# Mutating an antibody Fv against a helix-turn-helix regulator

The target is a helix-turn-helix transcriptional regulator from Eubacteriales.

Target sequence: MNEFLLKFRKEKKLTQEEFSDLLGITLTYYSKIELGLRNPSYNFLNKFKSAFPNASIDDIFFRQYVHEMCS

Starting Fv, numbered sequentially along each chain: VH: EVQLEESGPELVKPGASVKISCKASGYVFTSYSMNWLRQKPGQGLEWIGWVKGDFTNYNEKFKDKATLTADTSSSIVYMHLSSLTSDDNAVYFCTRSSFAYGFKYWGEGTLLTVSS VL: DILMTQTPLSLPVSLGDQASISCRSSQSLVDDRGNDKLEWYLQKPGQSPTLLIYKADNRASGVPDRFSGSGSGTDFTLKISRVEAEDLGVYYCFQLLNTPYTFGAGTKLEVK

A model of the two together, with the target as the first chain:
Amino acid sequence: MNEFLLKFRKEKKLTQEEFSDLLGITLTYYSKIELGLRNPSYNFLNKFKSAFPNASIDDIFFRQYVHEMCS
Amino acid sequence: EVQLEESGPELVKPGASVKISCKASGYVFTSYSMNWLRQKPGQGLEWIGWVKGDFTNYNEKFKDKATLTADTSSSIVYMHLSSLTSDDNAVYFCTRSSFAYGFKYWGEGTLLTVSS
Amino acid sequence: DILMTQTPLSLPVSLGDQASISCRSSQSLVDDRGNDKLEWYLQKPGQSPTLLIYKADNRASGVPDRFSGSGSGTDFTLKISRVEAEDLGVYYCFQLLNTPYTFGAGTKLEVK
């Protein structure tokens, strides 16, 4: 489960269908990334930045590496 | 009760634009996206896109024809159709999204006639 | 785009007959939770569409039990066990798996 991605989506009050529509990817692909069953690809991260340009990719997808490495 | 009230019929000239509306009541407006669909005379249904607050998603076929907006303070969604031709003659429906349980609530349709 | 093919396009029946309408999608409609994202709608003349079936085989609230949906993946069927006059109109299948969301061309159920 990618808990930060889930939280980001829920704060925007979007369903998985609406969110995957905005990203321009399939529901199945998005759902697997949110469940943590699939890692985000470079192409996914580019689409995410295009749809949500003010979002922090590091905070959503890489927070555990940043925080646990330094803390 | 959930109600979707569309604006009335429109008769417009070729090349003009039109803005049709769908006023929602009976539910938390911001919790659901609103879809727009087109049905040409004697033909089937086509999905145009959805709007939820400032978020929109479009069928690529309609991205240069339709613009969807929402006014959350009044619970109204709008569809702006540009550069109208007789190809745009149709009934336009709004319907509230339910991705899990199907689209149960529909407007009555807005007839658009582009005069020749 | 997911193509939705309905057969037949016209289905003349006598009242009281069973009716069967087929819908085939160009891709599997199964999502990652195992649900078929396929819906059935009835549109009566001069009216808005009415939801009959969601997730391929679930009747919507208030839909009579003479309506049943079946199928999975790419092949789906709507059956009406005993056609009544209020069942006449155009039936559409609709996929809600991926954008653009698409309808079949419709099947007109009419009295022969």

Every structure here is predicted, and every binding outcome is computed rather than measured.

## VH Ser33Arg/Phe55His

What happens with arginine in CDR-H1 and histidine in CDR-H2?

The candidate ranks far worse than its parent, the starting design. In the parent, VH Ser33 hydrogen-bonds to target Glu18, while VH Phe55 rests against target Lys12, Leu14, Leu22 and Phe52. The candidate cannot be placed reliably, so crowding by arginine and poorer hydrophobic packing by histidine are only possible explanations.

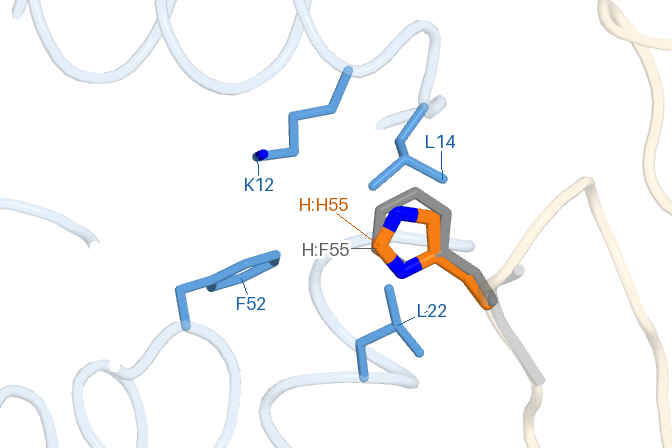
VH Phe55His is overlaid on the parent's pose near target Lys12, Leu14, Leu22 and Phe52, with the old side chain gray, the new one orange and target residues blue. The close-ups each come from a single predicted structure, whose polar contacts are dashed; the description keeps to bonds found in a majority of the models.

## VH Lys52Leu/Phe99Lys

How does the Fv fare with a lysine removed from CDR-H2 and another placed in CDR-H3?

It is predicted to bind much worse. VH Lys52 normally forms a salt bridge with target Glu18 and a hydrogen bond to the target Lys13 backbone, and VH Phe99 lies against target Glu17 and Glu18. No dependable pose emerges, suggesting that a new charge near these glutamates cannot replace the original contacts.

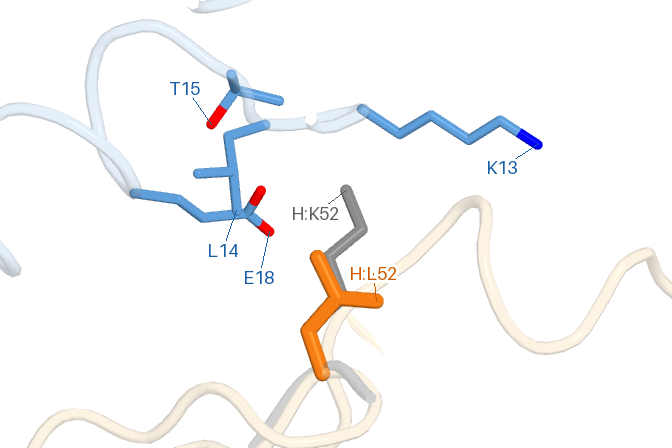
VH Lys52Leu is superimposed on the parent's pose beside target Lys13 and Glu18.

## VH Ser33Ala/Phe55Arg

What do alanine at VH 33 and arginine at VH 55 do?

The modelled interaction gets far weaker. Alanine lacks the hydroxyl that bonds to target Glu18, and arginine puts a charge where a ring covered target Leu14 and Leu22. Either could be costly, but the binding geometry is too uncertain to tell.

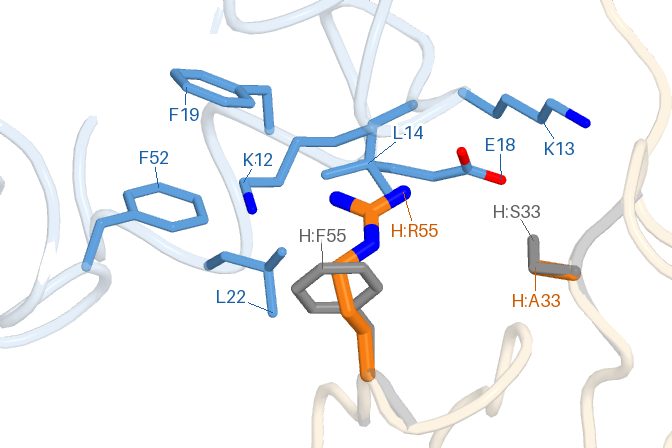
VH Ser33Ala/Phe55Arg is laid onto the parent's pose near target Leu14, Glu18, Leu22 and Phe52.

## VH Asn57His / VL Asp32Thr

What follows from histidine in CDR-H2 together with threonine in CDR-L1?

This candidate ranks better and becomes the parent. VH His57 keeps asparagine's packing against target Asp21 and its hydrogen bond to that residue's backbone. VL Asp32 touched target Thr28 and hydrogen-bonded to target Ser31, whereas threonine nestles against target Thr28, Ser31 and Lys32. Broader packing along this helix may explain the gain, though neither mutation is tested alone.

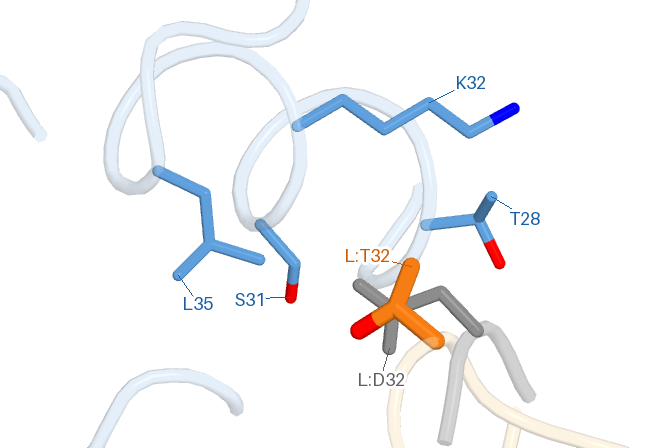
VL Asp32Thr is shown with target Thr28, Ser31, Lys32 and Leu35.

## VL Asn98Asp/Tyr101Ser

How does the design respond to aspartate and serine in CDR-L3?

The pair is predicted to be very harmful. In the parent, VL Asn98 contacts target Thr26, and VL Tyr101 packs against and hydrogen-bonds to target Asp21. The new contacts cannot be established. Serine is probably too short to reach, and an added carboxylate may be repelled by the acidic surface.

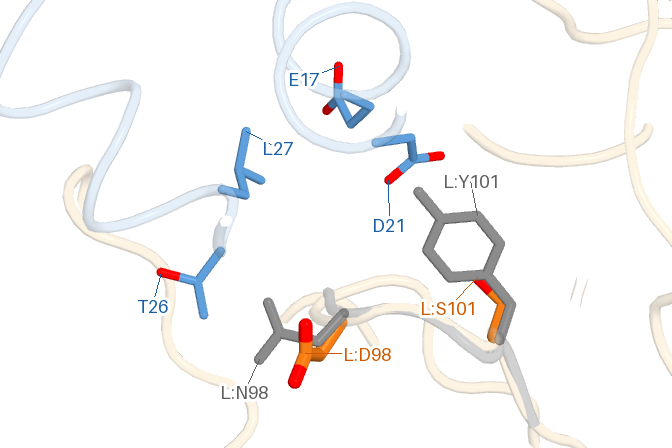
VL Asn98Asp/Tyr101Ser is overlaid on the parent's pose by target Glu17, Asp21, Thr26 and Leu27.

## VH Ser33Arg/Phe99Val

What if arginine at VH 33 is paired with valine in CDR-H3?

The candidate underperforms in silico. VH Arg33 replaces serine's hydrogen bond with salt bridges to target Glu17 and Glu18. However, VH Val99 makes no lasting contact where phenylalanine covered both glutamates, and VL Thr32 loses touch with target Ser31. The new salt bridges apparently do not make up for the lost packing.

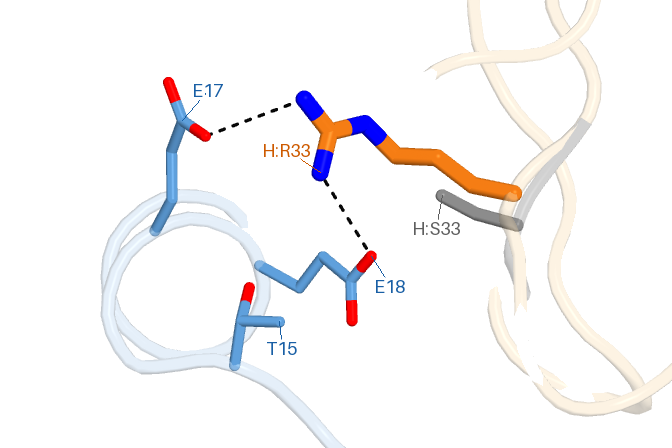
VH Ser33Arg appears beside target Thr15, Glu17 and Glu18.

## VH Ser33Tyr / VL Leu97Asn

Where does a candidate with tyrosine in CDR-H1 and asparagine in CDR-L3 rank?

It ranks far below the parent. VL Leu97 only grazes target Leu27, while VH Ser33 bonds directly to target Glu18. Tyrosine may be too bulky there, or the leucine may support its own loop. With no trustworthy pose, the cause stays open.

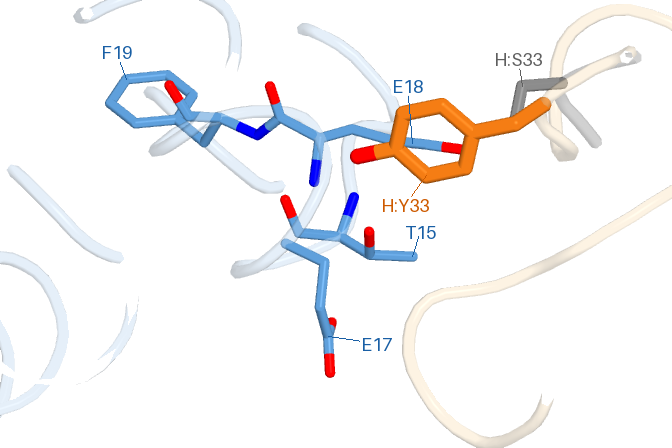
VH Ser33Tyr is superimposed on the parent's pose near target Thr15, Glu17 and Glu18.

## VH His57Asn / VL Lys37Tyr

What comes of restoring asparagine at VH 57 while placing tyrosine in CDR-L1?

Predicted binding becomes much worse. The parent uses VH His57 against target Asp21 and VL Lys37 in a salt bridge with target Glu17; the candidate has no convincing placement. Asparagine made the same contacts as histidine in the starting design, so the lost lysine charge is the likelier cause.

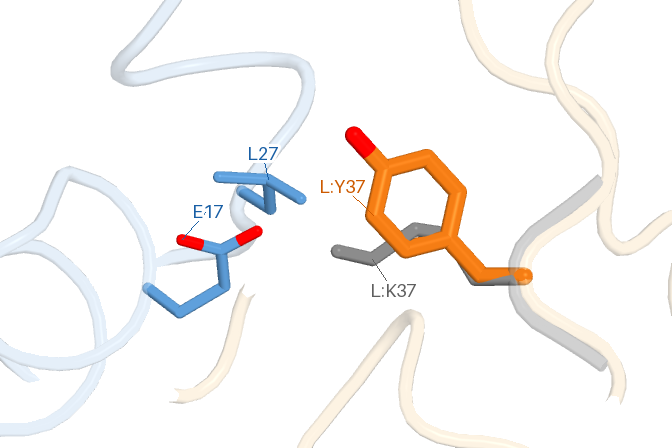
VL Lys37Tyr is set on the parent's pose next to target Glu17 and Leu27.

## VH Trp50His / VL Asn98Arg

How do histidine in CDR-H2 and arginine in CDR-L3 affect the interaction?

They weaken it sharply in the model. VH Trp50 spans target Glu18, Asp21 and Leu22 and hydrogen-bonds to the aspartate, a combination the smaller histidine may not reproduce. Arginine could also fit poorly where VL Asn98 meets target Thr26. The predicted complex is too uncertain to check either idea.

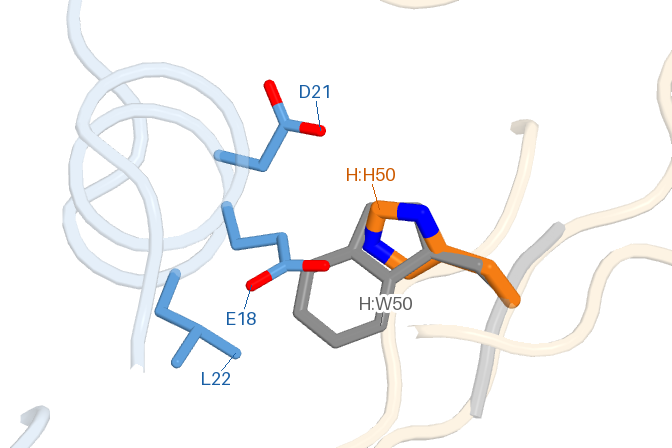
VH Trp50His is overlaid on the parent's pose with target Glu18, Asp21 and Leu22.

## VH Lys52Tyr / VL Asn98His

What is the effect of rings at VH 52 and VL 98?

The candidate underperforms by a wide margin in silico. Tyrosine cannot form lysine's salt bridge with target Glu18, and histidine adds bulk beside target Thr26. No reliable pose results. Both candidates lacking VH Lys52 fare badly, which suggests its charge matters, although each carries a second mutation.

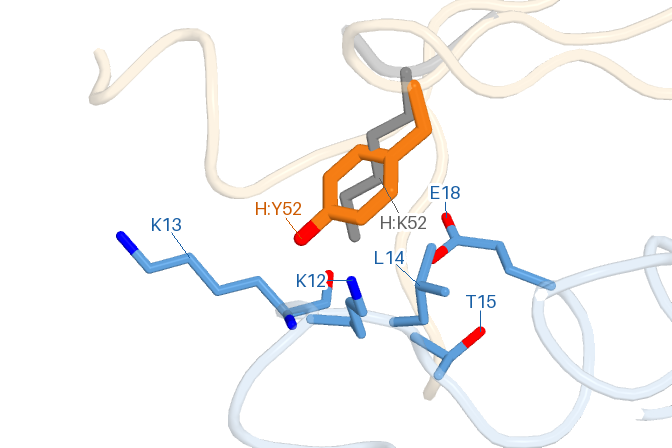
VH Lys52Tyr is laid onto the parent's pose beside target Lys13, Leu14 and Glu18.

## VH Phe55Tyr / VL Thr99Ser

What happens when CDR-H2 gains a hydroxyl and CDR-L3 sheds a methyl group?

The Fv is predicted to bind far better, and both mutations are carried forward. VH Tyr55 stays against target Leu14 and Leu22 but gives up phenylalanine's contact with target Phe52. VL Ser99 only brushes target Asp21, against which threonine was packed. These contacts do not explain so large a gain, and neither mutation can take sole credit.

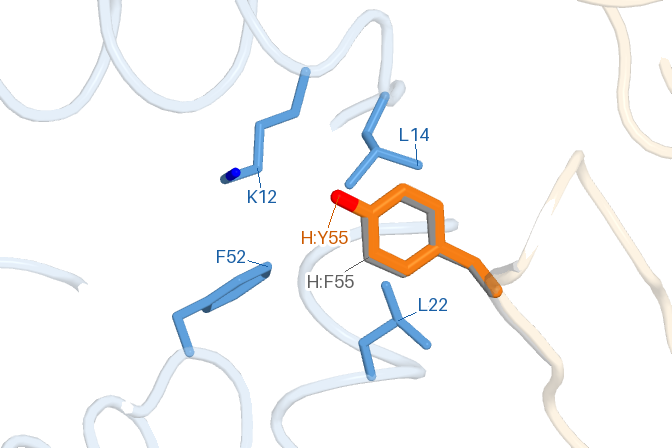
VH Phe55Tyr is shown among target Lys12, Leu14, Leu22 and Phe52.

## VH Tyr55Trp/His57Lys

How does the new parent respond to tryptophan and lysine in CDR-H2?

The modelled interaction becomes much weaker. The parent has VH Tyr55 on target Leu14 and Leu22 and VH His57 bonded to the target Asp21 backbone, but the replacements cannot be located with confidence. Tryptophan may be too large for the leucine patch, and flexible lysine may hold the backbone less well.

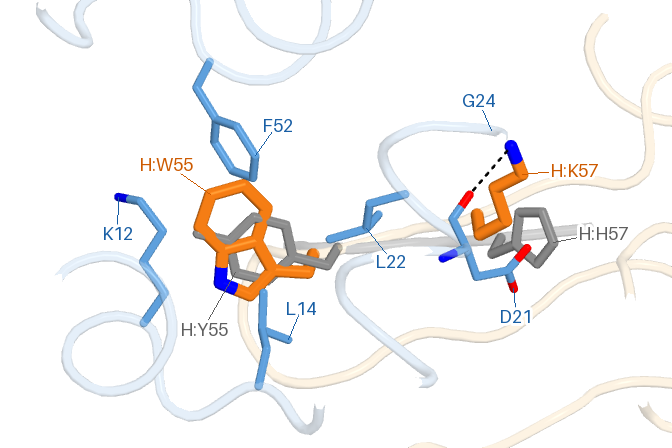
VH Tyr55Trp/His57Lys appears with target Leu14, Asp21, Leu22 and Phe52.

## VH Ser97His / VL Tyr101His

What does a histidine in each CDR3 loop do?

The combination ranks far worse. Neither serine nor histidine at VH 97 touches the target consistently. VL His101 retains the hydrogen bond to target Asp21 but loses tyrosine's packing there. That modest change hardly accounts for the drop, so extra bulk within CDR-H3 may contribute.

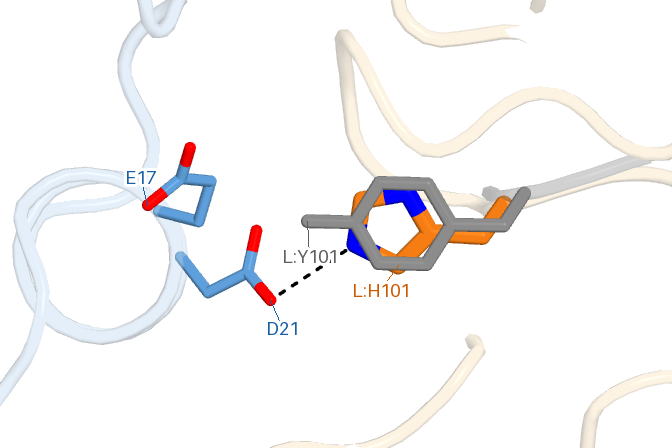
VL Tyr101His is drawn beside target Glu17 and Asp21.

## VL Thr32Asp/Ser99Thr

What if both mutated VL positions return to their starting residues?

The reversal is predicted to be highly harmful. VL Asp32 keeps contact with target Thr28 but trades packing on target Ser31 and Lys32 for a hydrogen bond to the serine. VL 99 only skims target Asp21 either way.

Elsewhere, VL Arg33 gains a hydrogen bond to target Gln16, while VL Asn98 loses one to the target Leu27 backbone. VL Lys37 and VL Tyr101 also lose packing on target Glu17 and Asp21, respectively. The pair may therefore influence how VL sits on the target.

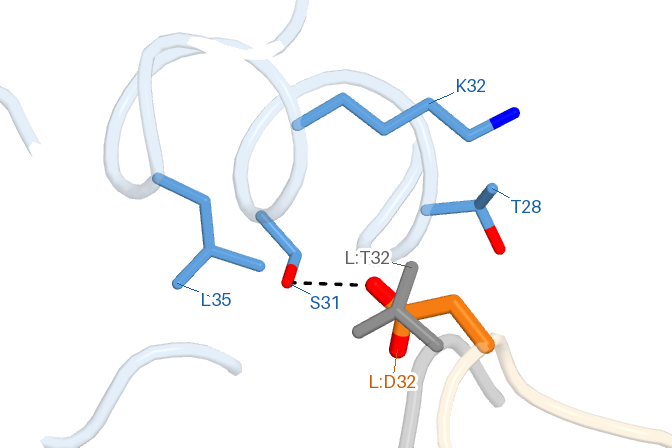
VL Thr32Asp is shown near target Thr28, Ser31, Lys32 and Leu35.

## VH Tyr55Thr/Phe99Trp

How does a smaller residue at VH 55 combine with a larger one at VH 99?

The candidate is expected to bind far worse. Threonine probably cannot cover target Leu14 and Leu22 as tyrosine does, and tryptophan may overfill phenylalanine's place against target Glu17 and Glu18. No credible pose is available to distinguish these effects.

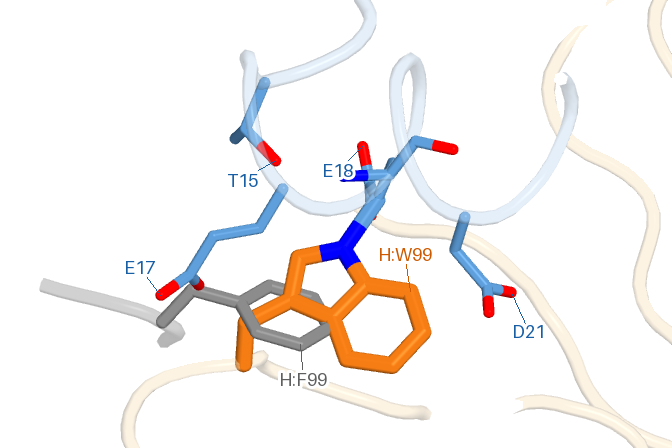
VH Phe99Trp appears with target Thr15, Glu17, Glu18 and Asp21.

## VH Thr56Lys / VL Tyr101Arg

What results from adding positive charges to CDR-H2 and CDR-L3?

This candidate outperforms the parent in silico, and both mutations are kept. VL Arg101 forms a salt bridge with target Asp21 in place of tyrosine's hydrogen bond and packing. VH Lys56, like threonine, scarcely reaches target Leu22, but neighboring VH Tyr55 now also contacts target Lys12. Charge pairing is a plausible source of the gain, though the VH change may share in it.

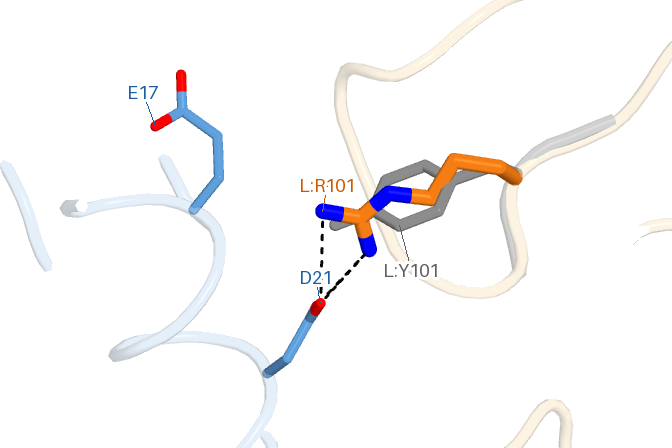
VL Tyr101Arg is shown beside target Glu17 and Asp21.

## What this target wants from a binder

The best design combines VH Phe55Tyr/Thr56Lys/Asn57His with VL Asp32Thr/Thr99Ser/Tyr101Arg. It ranks far better than the starting Fv, and its interface is predicted with confidence.

Final sequence: VH: EVQLEESGPELVKPGASVKISCKASGYVFTSYSMNWLRQKPGQGLEWIGWVKGDYKHYNEKFKDKATLTADTSSSIVYMHLSSLTSDDNAVYFCTRSSFAYGFKYWGEGTLLTVSS VL: DILMTQTPLSLPVSLGDQASISCRSSQSLVDTRGNDKLEWYLQKPGQSPTLLIYKADNRASGVPDRFSGSGSGTDFTLKISRVEAEDLGVYYCFQLLNSPRTFGAGTKLEVK

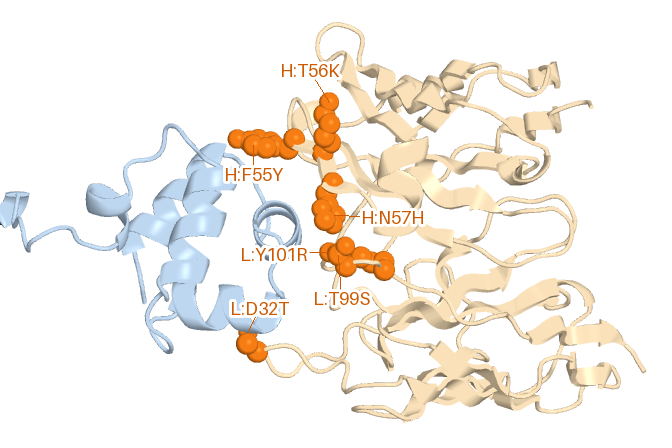
The whole final complex shows the target in pale blue, the binder in pale orange and the side chains that differ from the start as orange spheres.

The predictions favor surrounding the target's acidic helix with well-placed positive charges: VL Lys37 for target Glu17, VH Lys52 for target Glu18 and VL Arg101 for target Asp21. Aromatic VH Trp50 and Phe99 pack along the same helix, while small VH Ser33 and polar VH His57 supply hydrogen bonds.

At the edges, the models prefer a tyrosine-sized ring at VH 55 over target Leu14 and Leu22, threonine at VL 32 against target Thr28 and Ser31, asparagine at VL 98 by target Thr26 and Leu27, and a small serine at VL 99.

They argue against removing the salt-bridging lysines, resizing the aromatic residues at VH 50, 55 and 99, replacing VH Ser33, shortening VL 101, or adding charge at the expense of packing. Because every mutation is tested with a partner, these single-position preferences remain inferences.